Side-chain changes in a minibinder against a bacterial helix-turn-helix protein

The binder covered a surface of short helices and loops on a helix-turn-helix protein from Burkholderiales. Arginines and aspartates made this surface highly charged, with a small nonpolar patch of isoleucine and valine among them. All structures and binding effects described here were computed, and none was measured in an experiment.

Target sequence: MTDSASRRPTLLQSAPDLGPVVRERRKSQSLRIDDAAGLLGVSVDLMSRLENGQGSVRLDKALAVLDGLGLTLMVLPKEHPWAREAASSSGSGSSGSPTVPPAVPKP

Starting binder, 89 residues: SEEEERERLHREIIRLYDEAAALRRRGELDSPEGRRKRRRLAEKLLRLAELTGVSFEDLAEDYEYGDEASKAVAAGVAEAAEEVLRERQ

Backbone model:
């Protein structure tokens, strides 16, 4: 069963944009920040910096955190239909009808 | 180093939060010990906020489990932080 709201990607436009996504996902799993860090094999400081958009975090660590929380990161050309749809949804709401999110390929 | 100080602050905040929540469950959060722990917790969170540039409120939310005891600790720590900031003026 697929919930259309759960299929909307988050567009990352600046370095801190990833933080709230990670934090909300962690909180949805009822994990305190130290519990999450322990499960994911990273320091509490790294989790805190990532979630709060502060300092630098190595990309390999950020990806491990995303993976461990059940999130994935997609890299798309800006002209790709999914990237254009995500930018429309996150940038400002269109006064017209929102387009249906593009189909995600399913294996 | 600054990284070492942040690591110590995280550990101390976790410990103080757990200890204060335990005092709350025993009805002792308003005791002198409870007040001292809430003040120390507030000081540690304020220092971490200074080091990181993250607001006190955002940092404090990261150590809360959402149960009654942890919410009572968080409320008391917010009050203690306001008092600490007033004293620094």
């Amino acid at each position: 069963m697929t919930d259309s709201a759960s299929r909307r990607p988050t567009l990352l436009q600046s370095a801190p944009d990833l933080g709230p996504v990670v934090r909300e996902r962690r909180k949805s799993q009822s994990l305190r920040i130290d519990d999450a860090a322990g499960l994911l094999g990273v320091s509490v400081d790294l989790m805190s910096r990532l979630e709060n958009g502060q300092g630098s975090v190595r990309l390999d660590k950020a990806l491990a955190v995303l993976d461990g929380l059940g999130l994935t990161l997609m890299v798309l050309p800006k002209e790709h239909p999914w990237a254009r749809e995500a930018a429309s949804s996150s940038g400002s709401g269109s006064s017209g009808s929102p387009t249906v999110p593009p189909a995600v390929p399913k294996p | 180093s600054e990284e070492e100080e942040r690591e110590r602050l995280h550990r101390e905040i976790i410990r103080l939060y757990d200890e204060a929540a335990a005092l709350r469950r025993r009805g002792e959060l308003d005791s002198p010990e409870g007040r001292r722990k809430r003040r120390r917790l507030a000081e540690k969170l304020l220092r971490l906020a200074e080091l990181t540039g993250v607001s006190f409120e955002d940092l404090a939310e990261d150590y809360e489990y959402g149960d009654e005891a942890s919410k009572a600790v968080a409320a008391g720590v917010a009050e203690a932080a306001e008092e600490v900031l007033r004293e620094r003026q």

Binder helix 1 lay along target Arg32, Asp34, Val44 and Asp45, while helix 3 presented acidic side chains to target Arg23, Arg26 and Lys27. Each trial was made on the parent, the best design so far, and compared with it. Below, changed residues belong to the binder and their partners to the target.

Trial 1, Tyr65Ser, replaced a loop tyrosine that rested against Arg32 and hydrogen-bonded to Asp35. The ranking held level, and the parent stayed. Serine only grazed Arg32, which suggested that the ring and its hydrogen bond brought little net benefit.

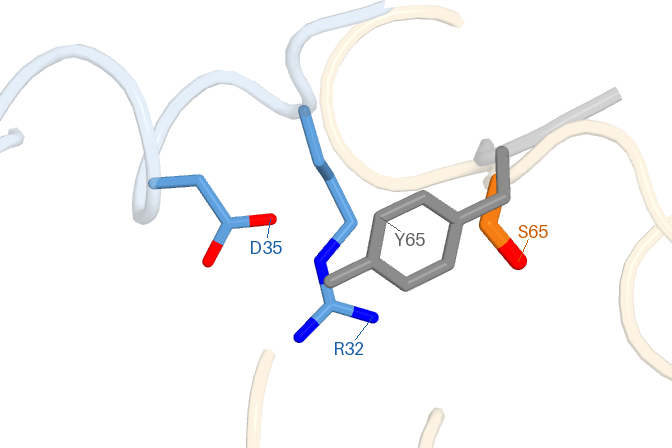
Tyr65Ser near target Arg32 and Asp35, with the old side chain gray, the new one orange and target residues blue. Dashes in these pictures mark polar contacts in a single prediction; only those that persist from model to model count as bonds in the text.

Trial 2 combined Leu59Ala/Glu64Gln/Tyr65Phe. In helix 3, Leu59 had brushed Ser48 and Asn52, and Glu64 had brushed Arg32; Tyr65 had met Arg32 and Asp35. The variant ranked lower and was dropped. Ala59 and Gln64 made no lasting contact, and Phe65 shifted to Ser30 and Leu31, but no single change could be blamed.

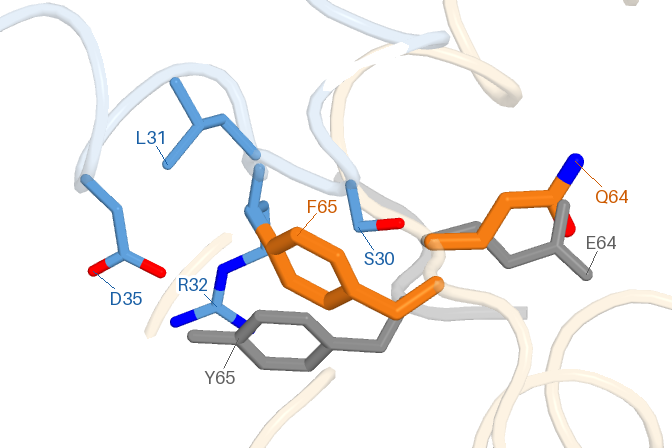
Tyr65Phe and Glu64Gln with target Ser30, Leu31, Arg32 and Asp35.

In trial 3, Arg6Lys/Ile14Tyr/Glu61Ala altered an arginine paired with Asp45, an isoleucine lying against Asp34, and a glutamate bridging Arg23 and Lys27. This design came out far behind in the prediction and was discarded. It could not be placed reliably on the target, so the cause remained open.

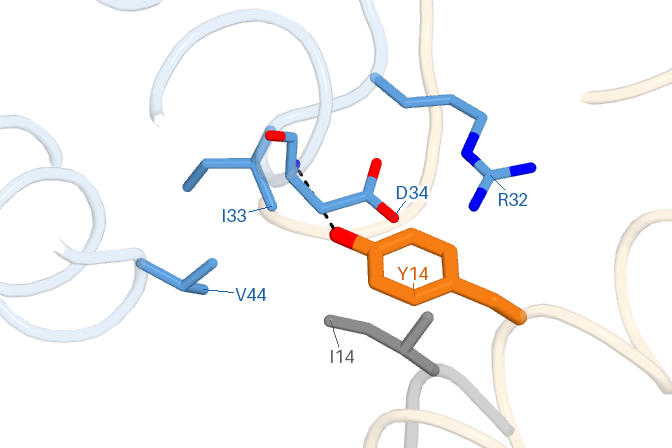
Ile14Tyr with target Arg32, Ile33, Asp34 and Val44.

Trial 4, Asp58Glu, lengthened a helix 3 residue that had a backbone hydrogen bond with Arg23. The score was essentially unchanged, so the parent remained. Glutamate made only glancing contact with Arg23, and the bond appeared dispensable.

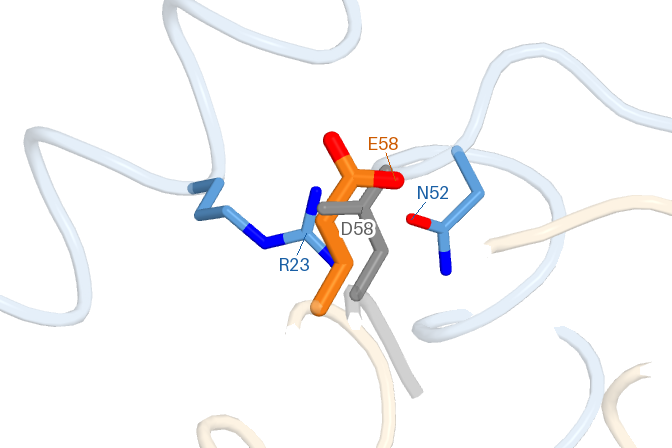
Asp58Glu with target Arg23 and Asn52.

Trial 5, Asp58Asn, removed the charge from that same partner of Arg23. It ranked alongside the parent and was not kept. Asparagine preserved the backbone bond and added a hydrogen bond to Asn52, so a negative charge seemed optional here.

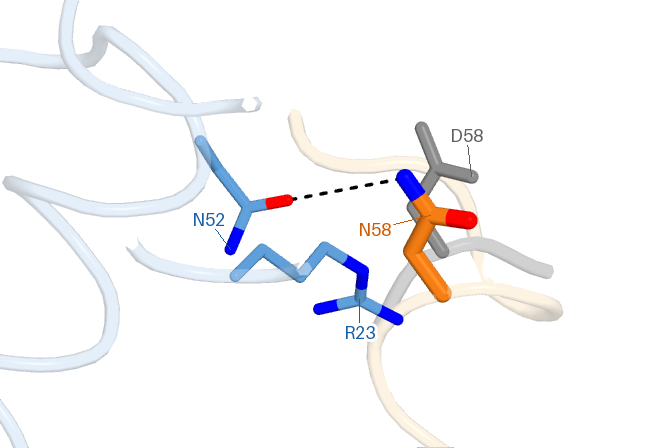
Asp58Asn with target Arg23 and Asn52.

Trial 6, Glu61Leu, put a nonpolar side chain in place of the salt bridges to Arg23 and Lys27. Predicted binding was about the same, and Glu61 stayed. Leucine leaned against Arg23, while binder Asp62 lost its bridge to Arg26 and gained Ser48. Exposed salt bridges often yield little because water competes for both charges.

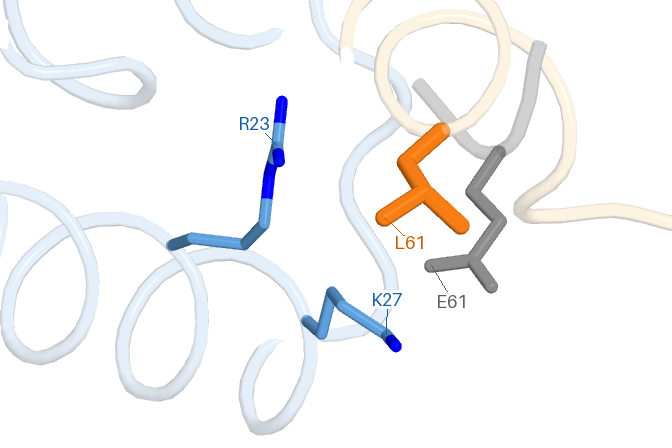
Glu61Leu with target Arg23 and Lys27.

Trial 7, Ile14Thr, shortened the helix 1 residue lying against Asp34. The variant came out even and was set aside. Threonine, also branched at its beta carbon, maintained the contact, which probably did not require a fully nonpolar group.

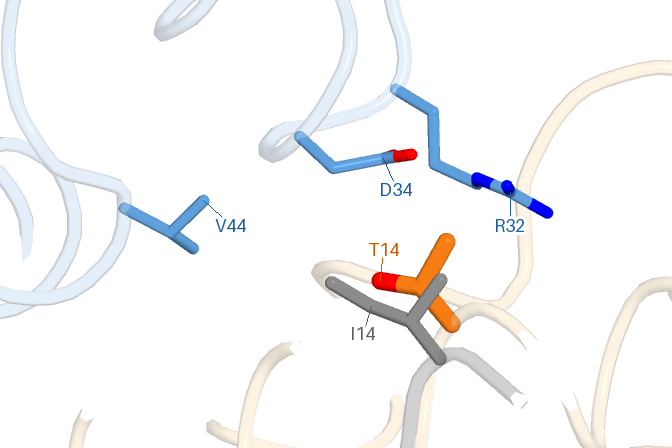
Ile14Thr with target Arg32, Asp34 and Val44.

Trial 8 tested Arg6Lys alone, where arginine had paired with Asp45 close to the positive Arg49. The change was predicted to destabilize the complex and was rejected. Lysine kept the same partners, so its contacts did not explain the loss, although binder Tyr65 lost touch with Asp35. Arginine's broader guanidinium group may hold a carboxylate better.

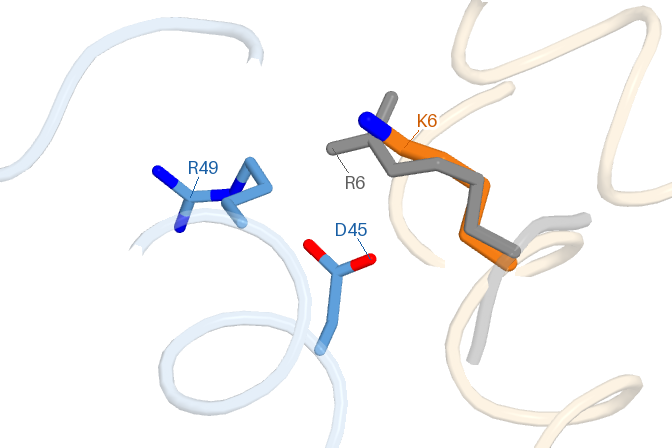
Arg6Lys with target Asp45 and Arg49.

Trial 9, Glu61Val, returned to the glutamate bridging Arg23 and Lys27. It ranked neither higher nor lower, leaving the parent in place. Valine scarcely reached Lys27, further evidence that these bridges were expendable.

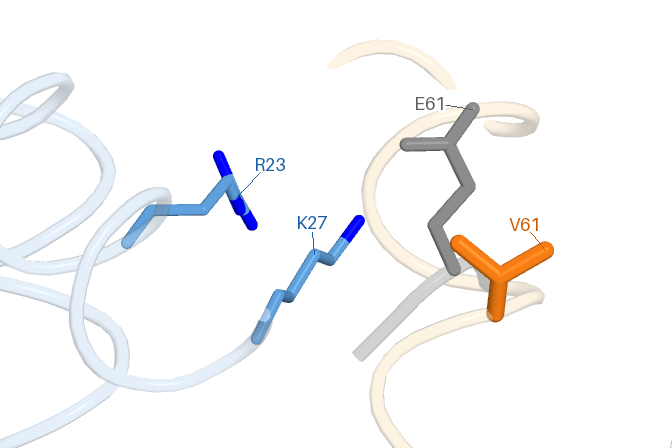
Glu61Val with target Arg23 and Lys27.

Trial 10, Tyr65Met, put a flexible chain where the ring had met Arg32 and Asp35. This design was predicted to bind more tightly and became the parent. Methionine lay along Arg32 without bonding to Asp35, and binder Asp62 traded bonds to Arg26 and Ile33 for one to Ser48. Methionine may fit arginine's hydrocarbon stem better than a rigid ring or a short serine.

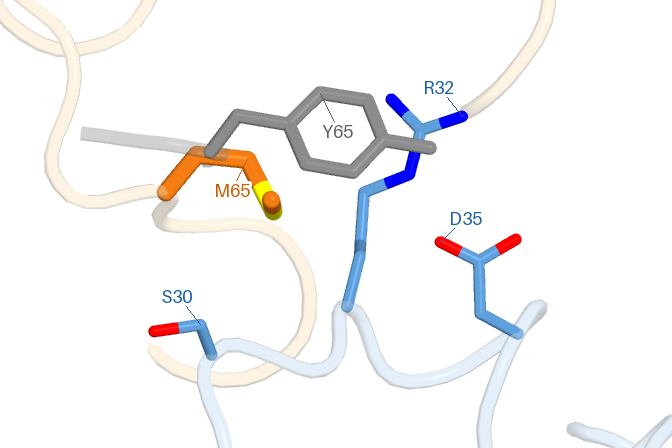
Tyr65Met with target Ser30, Arg32 and Asp35.

Trial 11, Ala21Glu, added a charge at a helix 1 position with no persistent target contact. It was superior by the score and was carried forward. Glu21 had no partner either, though binder Asp62 regained its backbone bond to Ile33. The contacts offered no direct explanation, but distant attraction to the target's arginines was possible.

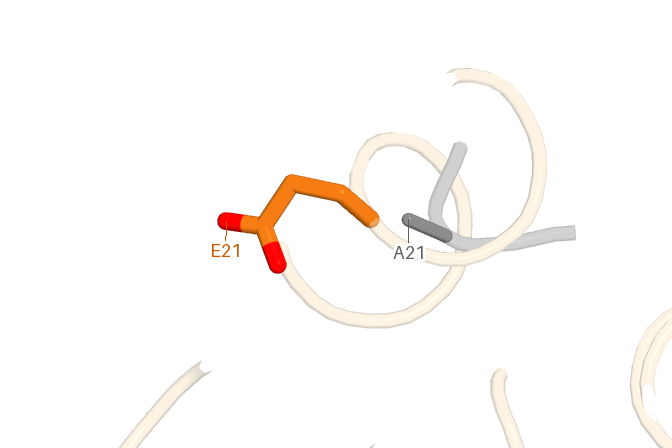
Ala21Glu, with no target residue near enough to be drawn.

Trial 12, Tyr17Arg, replaced a helix 1 tyrosine that only skimmed Arg32. The prediction showed no real difference, and the parent was retained. Arg17 formed a salt bridge with Asp34, and binder Glu21 formed one with Arg32. Repulsion between Arg17 and Arg32 may have offset these gains.

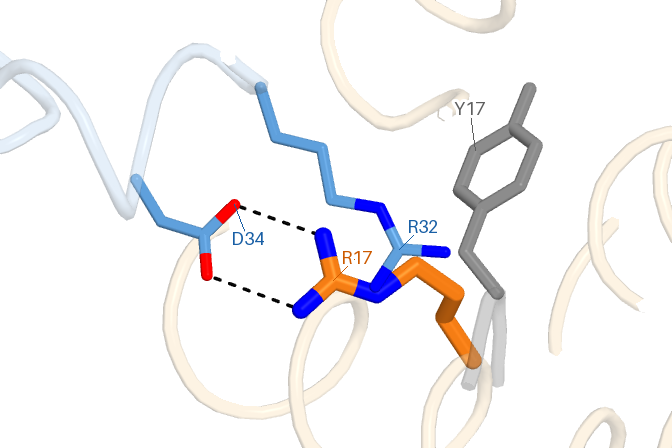
Tyr17Arg with target Arg32 and Asp34.

Trial 13 introduced Glu57Asp/Glu64Met/Met65Gln. Glu57 had no regular partner, Glu64 had a backbone bond with Arg26 and a salt bridge with Lys27, and Met65 covered Ser30, Leu31 and Arg32. The variant was far inferior by the score and was abandoned. Asp57 stayed clear, Met64 merely brushed Arg32, and Gln65 touched Arg32 and bonded to Asp35. Losing methionine's nonpolar contact was a plausible cause, though it was not isolated.

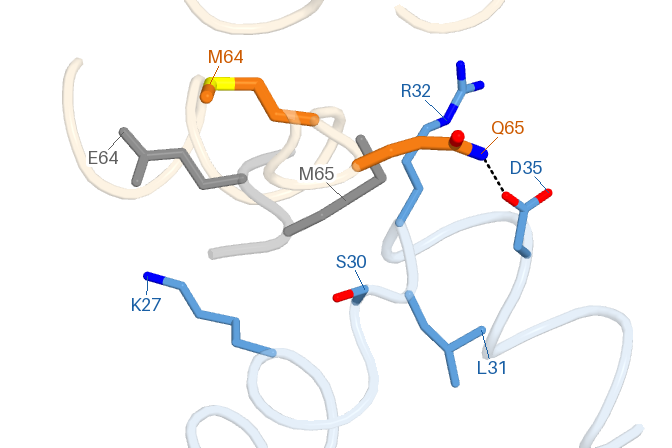
Met65Gln and Glu64Met with target Lys27, Ser30, Leu31, Arg32 and Asp35.

Trial 14, Tyr17Arg/Glu57Asp/Glu64Thr, changed the tyrosine skimming Arg32, the unpartnered Glu57, and the glutamate engaging Arg26 and Lys27. The combination was predicted to stabilize the complex and became the parent. Arg17 again bridged to Asp34 and binder Glu21 to Arg32, while Asp57 made no contact and Thr64 almost none. Since Tyr17Arg alone had been neutral, the gain could be credited only to the set.

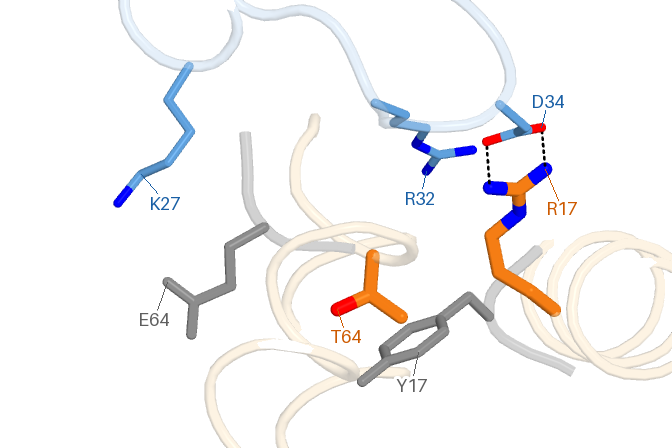
Tyr17Arg and Glu64Thr with target Lys27, Arg32 and Asp34.

Trial 15 applied Arg17Ser/Glu21Asp/Asp62Glu. Arg17 had paired with Asp34 and Glu21 with Arg32, while Asp62 had bridged Arg23 and Arg26 and bonded backbone to backbone with Ile33. The design ranked far lower and was not pursued. All these salt bridges vanished, as Ser17 and Asp21 fell short and Glu62 turned toward Ser48 and Asn52, still holding Ile33. Their combined loss was the likely cost.

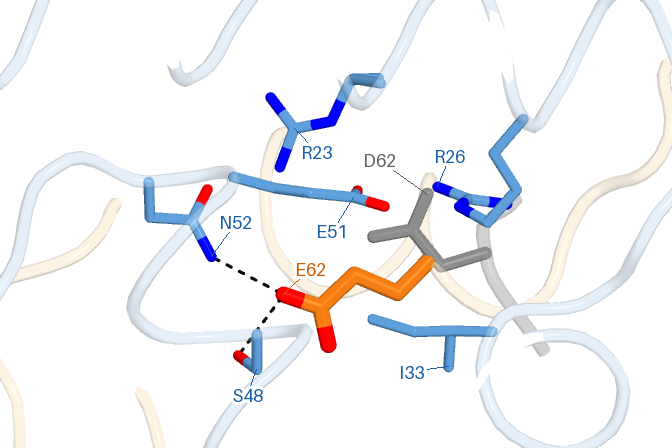
Asp62Glu with target Arg23, Arg26, Ile33, Ser48, Glu51 and Asn52.

Trial 16, Tyr63Arg, exchanged a helix 3 ring seated against Ile33 and Val44. Predicted binding was much weaker, so Tyr63 stayed. Arginine found no stable partner. This single change suggested that the nonpolar patch needed cover that a charged side chain supplied poorly.

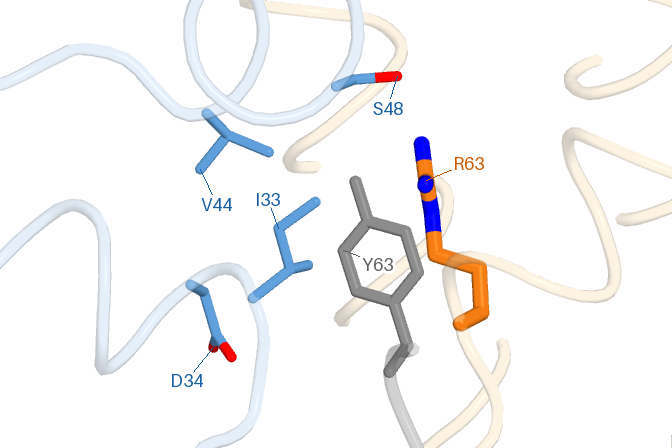
Tyr63Arg with target Ile33, Asp34, Val44 and Ser48.

Trial 17, His10Ser, shrank a helix 1 residue that touched Val44 and hydrogen-bonded to Asp45. It finished level with the parent and was not adopted. Serine retained only faint contact with Val44, so histidine's interactions apparently added little.

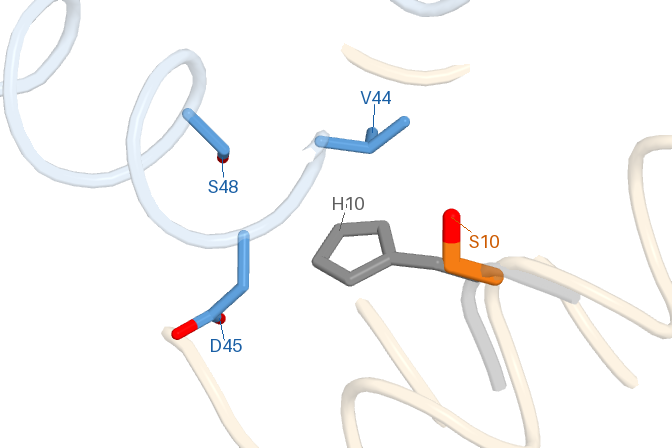
His10Ser with target Val44, Asp45 and Ser48.

Trial 18, Glu7Ile, removed a negative charge lying near the negative Asp45. The ranking hardly moved, and the parent stood. Isoleucine settled against Asp45, but binder His10 lost its hydrogen bond there. Either the effects cancelled or both were small.

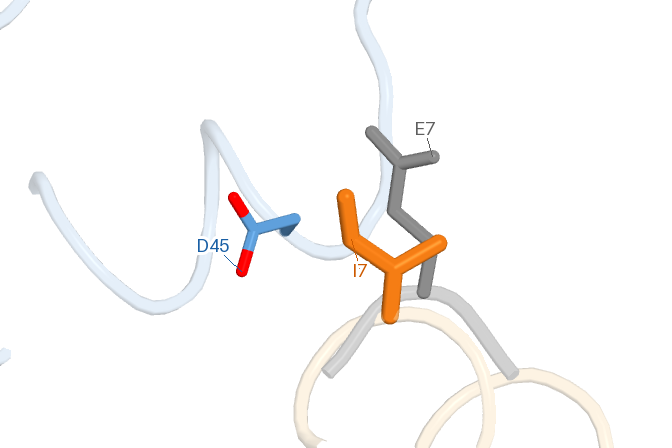
Glu7Ile with target Asp45.

Trial 19 combined Val54Pro/Asp62Trp/Met65Asn. The loop residue Val54 had touched Asn52, Asp62 had held Arg23, Arg26 and Ile33, and Met65 had lain across Lys27, Ser30 and Arg32. The variant fell far behind in the prediction and was discarded. No trustworthy binding arrangement emerged. Tryptophan may have been too bulky for the aspartate's site, but the other changes could also have contributed.

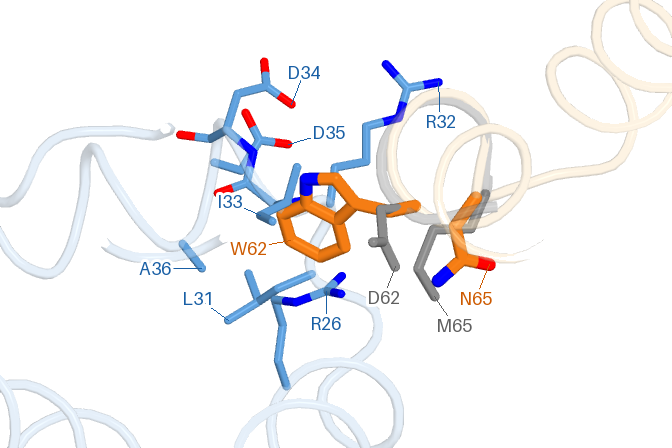
Asp62Trp and Met65Asn, overlaid on the parent's pose, with target Arg26 and the stretch from Leu31 to Ala36.

The best design overall came from trial 14 and carried Tyr17Arg/Ala21Glu/Glu57Asp/Glu64Thr/Tyr65Met. It ranked far higher than the start, with a confidently modelled interface.

Final binder: SEEEERERLHREIIRLRDEAEALRRRGELDSPEGRRKRRRLAEKLLRLAELTGVSFDDLAEDYTMGDEASKAVAAGVAEAAEEVLRERQ

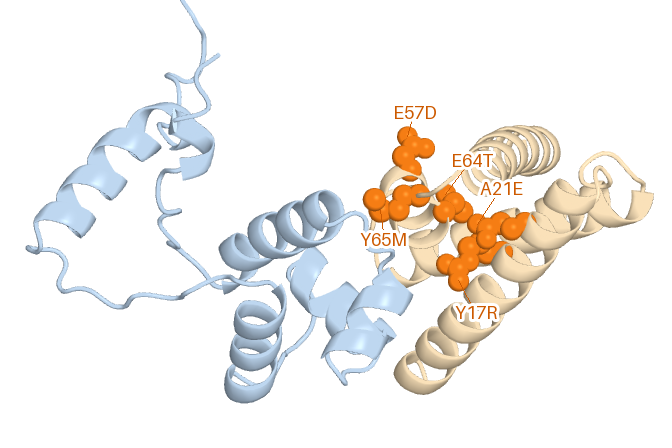
The final complex, with the target pale blue, the binder pale orange and side chains differing from the start as orange spheres.

Against this target, the predictions favored tyrosine at binder position 63 to cover target Ile33 and Val44, methionine at 65 along target Arg32, and arginine at 6 facing target Asp45. They also favored glutamate at 21, which in the final design joined Arg17 in complementing target Arg32 and Asp34. Aspartate at 62 suited target Arg23 and Arg26, although its replacements were tested only in combinations. Binder positions 7, 10, 14, 58 and 61 tolerated the single changes tried. The predictions argued against arginine at 63, lysine at 6, and combinations that enlarged Asp62 or replaced Met65 with a polar amide.